# Shaping a minibinder against EngB

Target, the probable GTP-binding protein EngB from Gammaproteobacteria: MQTIKYDSAEFLTSAQKYSQCPSDTGAEVAFAGRSNAGKSSSMNTLTRNSKLARTSKTPGRTQLLNFFSLSGGDYRLVDLPGYGFAKVNRTMKEDWEENIGEYLAERVSLRGVVLVMDIRHPMTEFDQRMVEWAVQTEMPMRILLTKSDKLKKGPAKNTYLKINNELRSRAPWLSAQLYSSLKREGVNELSEWLNGQLTETID

Starting binder, 77 residues: MLRRVFLKMDYVLDKMRNMPNPTLAEIFDLLRRLDRVYEAAEEAFRGHPRSRREILEKFLEVEEEIIKAGIANRGRR

The site on EngB mixes helices and loops. Its acidic residues include Asp24, Glu102, Glu106 and Glu138, while Tyr18, Val108 and Ile202 offer nonpolar surface. The binder meets it mainly through helices 1 and 2.

All structures here are computed, and every verdict on binding comes from a predicted rating of the interface, not a measurement. Each variant is made from and compared with the current lead, the best design so far.

## 1. Variant K8M/Y11W

In binder helix 1, Lys8 lies against target Glu106, Arg107 and Val108, hydrogen-bonding to the Arg107 backbone. Binder Tyr11 touches target Ala105 and Glu106. How do methionine and tryptophan fare?

Prediction: The variant ranks worse than the starting design, and no reliable binding pose emerges. Losing lysine's charge and hydrogen bond may matter, as may tryptophan's bulk.

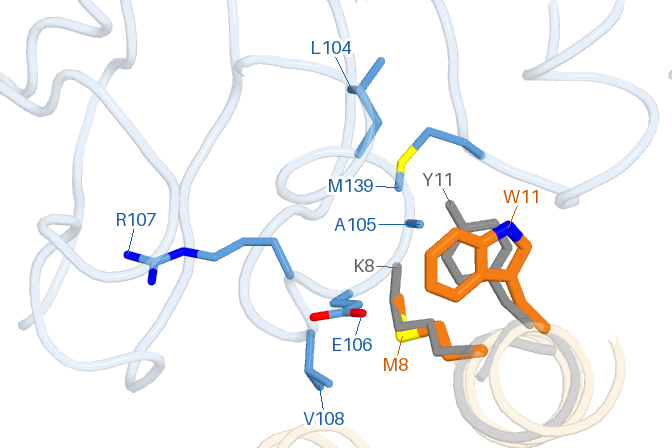
K8M/Y11W near target Ala105, Glu106, Arg107 and Val108, with old side chains gray, new ones orange and target residues blue. Throughout, dashed lines are the polar contacts of just the one model drawn; the discussion ignores those that don't recur across predictions.

## 2. Variant V12L/A44Q

Binder Val12 (helix 1) grazes target Glu106, and binder Ala44 (helix 2) just reaches target Ile202. What do longer side chains do?

Prediction: Predicted binding is improved, and this becomes the current lead. Leu12 rests against target Glu106, a contact binder Tyr11 loses. Gln44 hydrogen-bonds to the target's Gly26 backbone and Arg111. The extra reach probably helps, though neither mutation is tested alone.

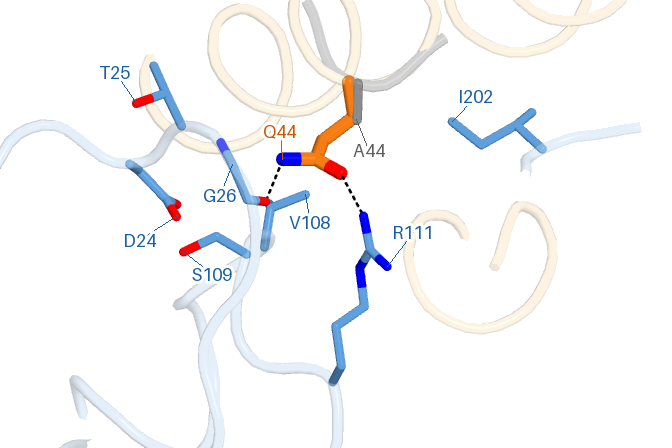
A44Q among target Gly26, Arg111 and Ile202.

## 3. Variant A40V/H48F

Binder Ala40 (helix 2) sits against target Asp24 and Val108, while binder His48 (loop) meets target Ile202. What follows when both become larger and more hydrophobic?

Prediction: This scores far below the current lead and cannot be placed confidently. Branched valine may crowd a space sized for alanine, but phenylalanine could also be responsible.

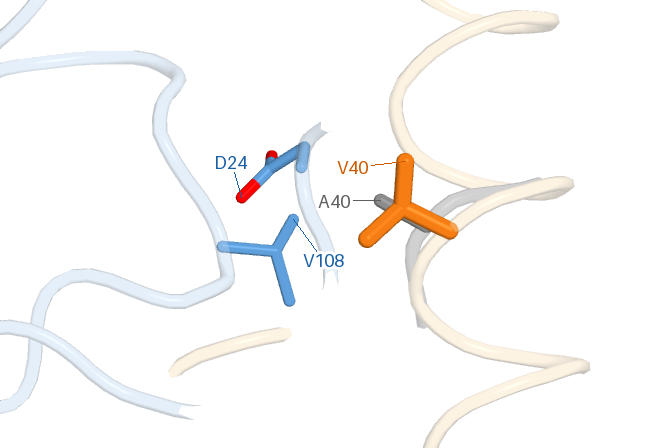
A40V beside target Asp24 and Val108.

## 4. Variant R3P/F45L

Binder Arg3 (helix 1) forms a salt bridge with target Glu138, and binder Phe45 (helix 2) leans on target Ile202. How do proline and leucine compare?

Prediction: The pair ranks far worse, with no dependable pose. Proline removes the positive charge and may distort the start of the helix, while leucine offers less packing surface than phenylalanine.

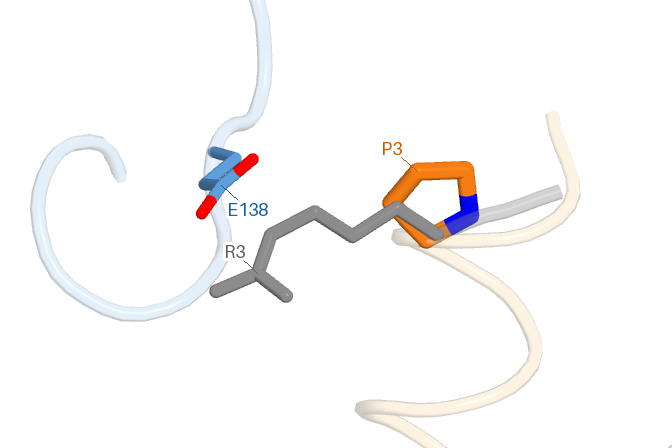
R3P near target Glu138, overlaid on the earlier design's pose.

## 5. Variant R33E/Q44R

On binder helix 2, Arg33 pairs with target Glu106, and Gln44 hydrogen-bonds to target Gly26 and Arg111. What if the first turns negative and the second positive?

Prediction: Predicted binding is sharply reduced, and the binder's placement becomes uncertain. Repulsion is plausible at both positions: Glu33 would face target Glu106, and Arg44 would face target Arg111.

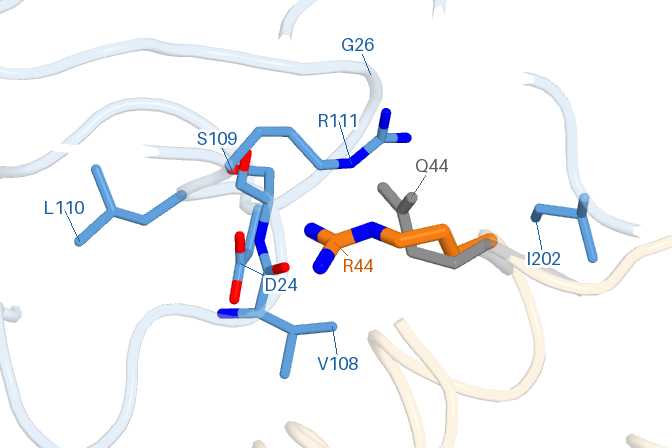
Q44R near target Gly26 and Arg111, overlaid on the earlier design's pose.

## 6. Variant R4Y/K8D

In binder helix 1, Arg4 lies along target Glu138, Met139 and Pro140, while Lys8 contacts target Glu106, Arg107 and Val108. What comes of tyrosine and aspartate here?

Prediction: The variant scores far below the current lead, and no convincing complex forms. It gives up positive charge beside an acidic surface, and Asp8 may repel target Glu106.

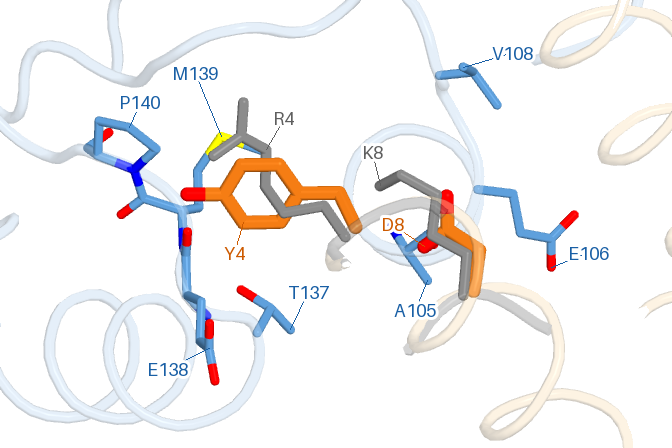
R4Y/K8D near target Glu106, Val108 and Glu138, overlaid on the earlier design's pose.

## 7. Variant V5L/L12K

Also in binder helix 1, Val5 brushes target Val108 and Leu12 rests on target Glu106. How does the design respond to leucine and lysine, respectively?

Prediction: It ranks worse. Leu5 remains marginal, Lys12 adds a salt bridge to target Glu106, and binder Lys8 gains a hydrogen bond to the target's Leu104 backbone. These seemingly favorable contacts do not explain the drop.

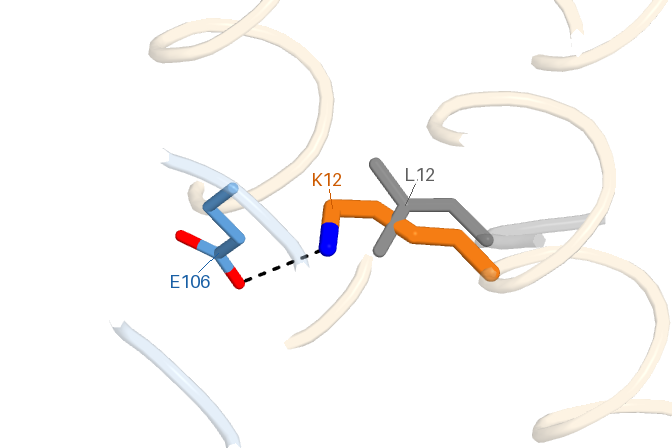
L12K beside target Glu106.

## 8. Variant R33K/R36Y

Binder Arg33 and Arg36 (helix 2) both form salt bridges with target Glu106. Arg36 also pairs with target Glu102 and touches target Tyr18. What happens with lysine and tyrosine?

Prediction: Predicted binding is greatly reduced, leaving no trustworthy pose. Lysine keeps its charge whereas tyrosine cannot form salt bridges, so position 36 is the likelier cause.

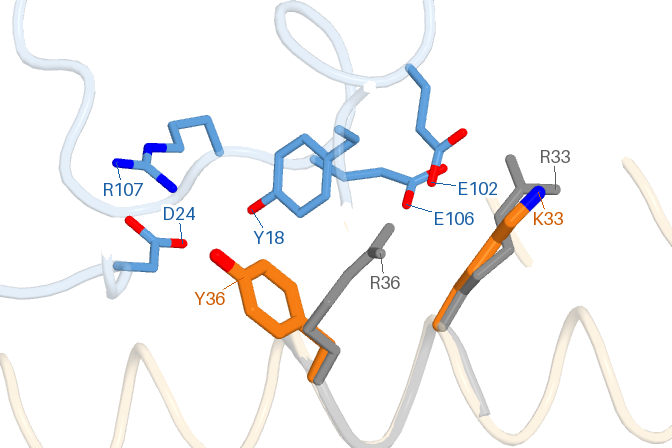
R33K/R36Y near target Tyr18, Glu102 and Glu106, overlaid on the earlier design's pose.

## 9. Variant D35S/A69D

Binder Asp35 (helix 2) and Ala69 (helix 3) make no lasting contact with EngB. What is the effect of removing an acid at one position and adding one at the other?

Prediction: The variant scores above the current lead and replaces it. Neither new residue engages the target, so contacts cannot explain the gain. An effect on the binder's fold or charge distribution is possible.

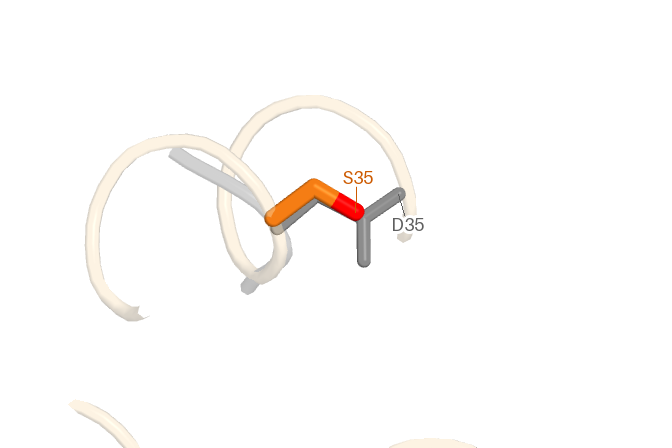
D35S, with no target residue near enough to draw.

## 10. Variant E26D/E42L

Binder Glu26 and Glu42, in helix 2, also lack steady partners on the target. How do a shorter acid and a leucine perform?

Prediction: Together they rank better and are carried forward in the current lead. Neither gains a stable target contact, and binder Arg4 loses a hydrogen bond to the target's Glu138 backbone. The contacts leave the improvement unexplained, though less negative charge might suit this acidic site.

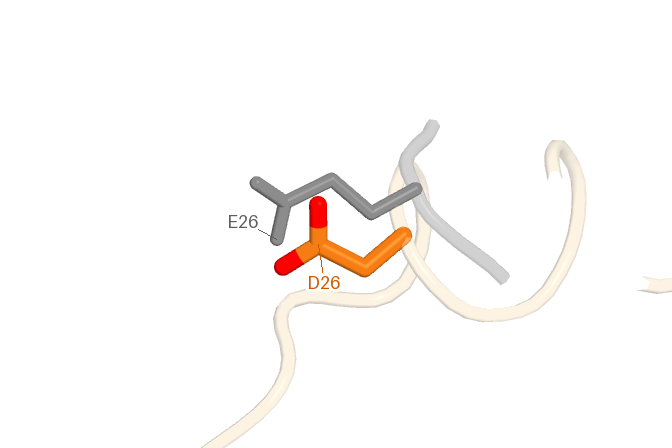
E26D, with no target residue within drawing range.

## 11. Variant R36E/A41I

In binder helix 2, Arg36 engages target Tyr18, Glu102 and Glu106, while Ala41 skims target Val108. What results from a charge reversal and a larger hydrophobic residue?

Prediction: This ranks far worse. Ile41 now packs against target Val108, but Glu36 has no steady partner, and binder Lys8 and Tyr11 rearrange their contacts around target Glu106. Replacing salt bridges with like charges probably outweighs any added packing.

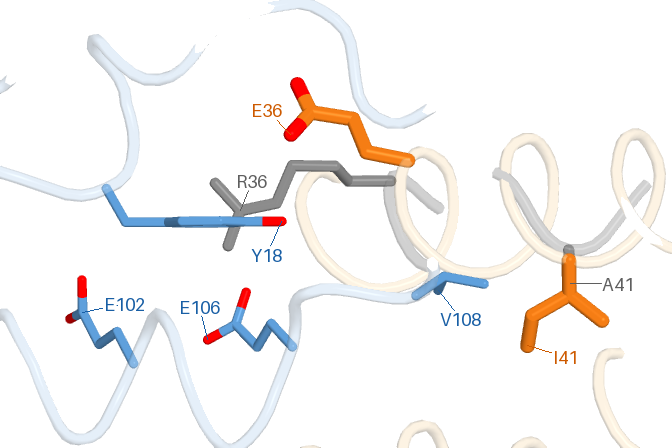
R36E/A41I with target Tyr18, Glu102, Glu106 and Val108.

## 12. Variant E43V/F45I

Late in binder helix 2, Glu43 touches target Thr25 and Phe45 touches target Ile202. How do branched aliphatic side chains compare?

Prediction: Predicted binding is essentially unchanged, so the current lead stays. Val43 and Ile45 keep the same partners, suggesting that these contacts need neither a charge nor an aromatic ring.

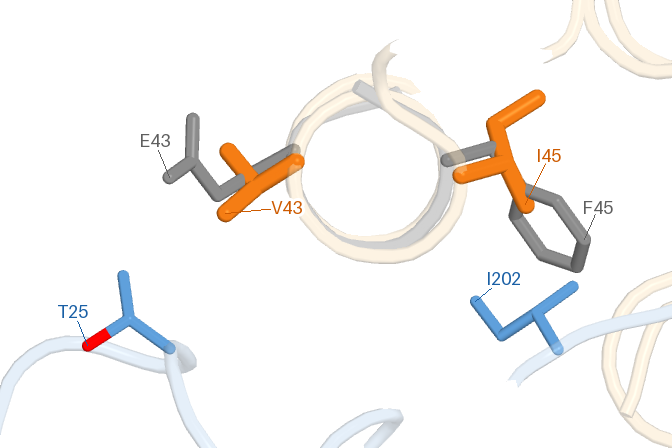
E43V/F45I beside target Thr25 and Ile202.

## 13. Variant R4Q/R36K

Binder Arg4 now contacts target Glu138 and Met139 and forms a salt bridge with target Glu200. Binder Arg36 still meets target Tyr18, Glu102 and Glu106. What do glutamine and lysine bring?

Prediction: The variant scores below the current lead. Gln4 hydrogen-bonds to the target's Glu138 backbone but loses the salt bridge, and Lys36 holds no steady contact. Charge alone seems insufficient at 36, where arginine's broad guanidinium group can span neighboring acids.

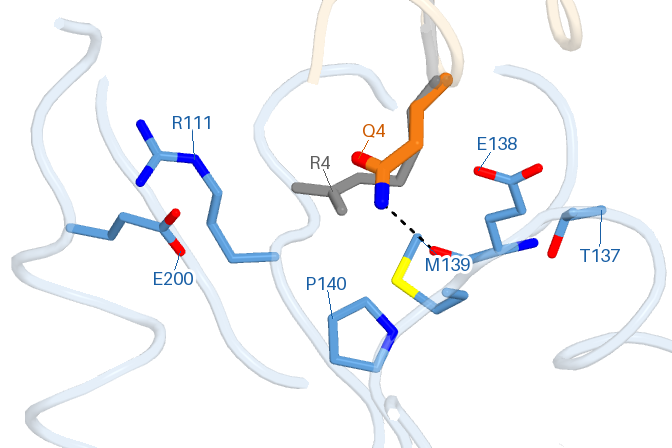
R4Q near target Glu138, Met139 and Glu200.

## 14. Variant R3H/R36M

Binder Arg3 pairs with target Glu138, and binder Arg36 with target Glu102 and Glu106, beside Tyr18. What if histidine and methionine take their places?

Prediction: Predicted binding is reduced. His3 makes a hydrogen bond to target Glu138, and Met36 only grazes target Tyr18. The missing salt bridges are the likely cost, though each position's share is unknown.

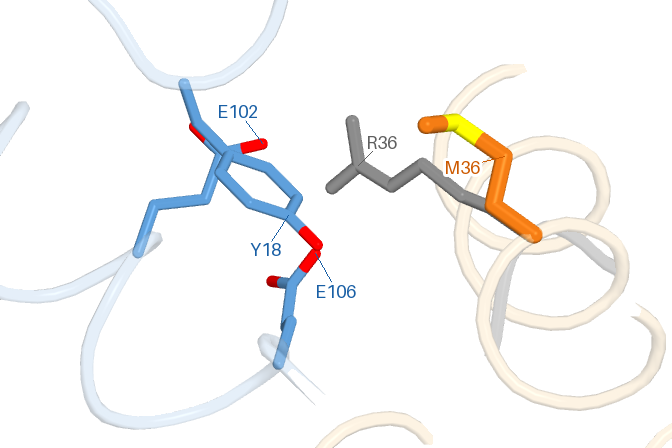
R36M near target Tyr18, Glu102 and Glu106.

## 15. Variant L7S/V37Y

Binder Leu7 (helix 1) covers target Thr137 and Glu138, and binder Val37 (helix 2) abuts target Glu106. What happens when one shrinks and the other grows?

Prediction: The design ranks far worse and has no reliable pose. Serine probably gives up useful packing, and tyrosine may be too large for valine's place.

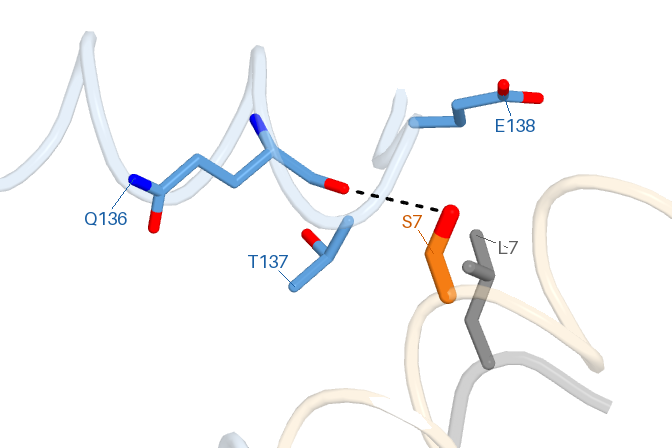
L7S near target Gln136, Thr137 and Glu138.

## The best design

The best overall is variant 10, which carries V12L/E26D/D35S/E42L/A44Q/A69D. It ranks far better than the starting design, and its interface is predicted with confidence.

Final sequence: MLRRVFLKMDYLLDKMRNMPNPTLADIFDLLRRLSRVYEAALEQFRGHPRSRREILEKFLEVEEEIIKDGIANRGRR

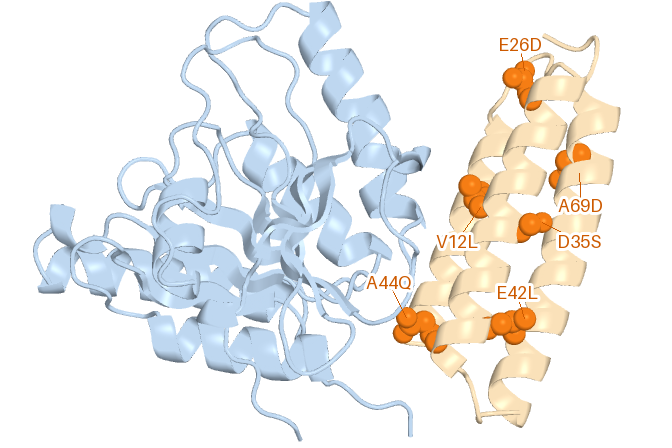
The final complex, with the target pale blue, the binder pale orange and side chains that differ from the start as orange spheres.

## What EngB wants from a binder

The predictions favor positive side chains facing the target's acids. The strongest case is binder Arg36, spanning target Glu102 and Glu106: every variant replacing it ranks worse, even with lysine. They also favor keeping binder Arg3 at target Glu138, Arg4 at target Glu200, Arg33 at target Glu106, and Lys8 at the target's Arg107 backbone.

Around these charges, the preferred designs use aliphatic packing from binder Leu7, Leu12 and Val37, a small Ala40, and a neutral Gln44 that hydrogen-bonds to target Gly26 and Arg111. Binder Met1, Phe45 and His48 gather around target Ile202. Binder positions 43 and 45 tolerate valine and isoleucine, and positions outside the interface can also improve predicted binding.

The predictions disfavor variants with acids at binder positions 8, 33 or 36, added positive charge at 12 or 44, proline at 3, serine at 7, or more bulk at 37 or 40. Because mutations come in pairs, each single-position preference remains an inference.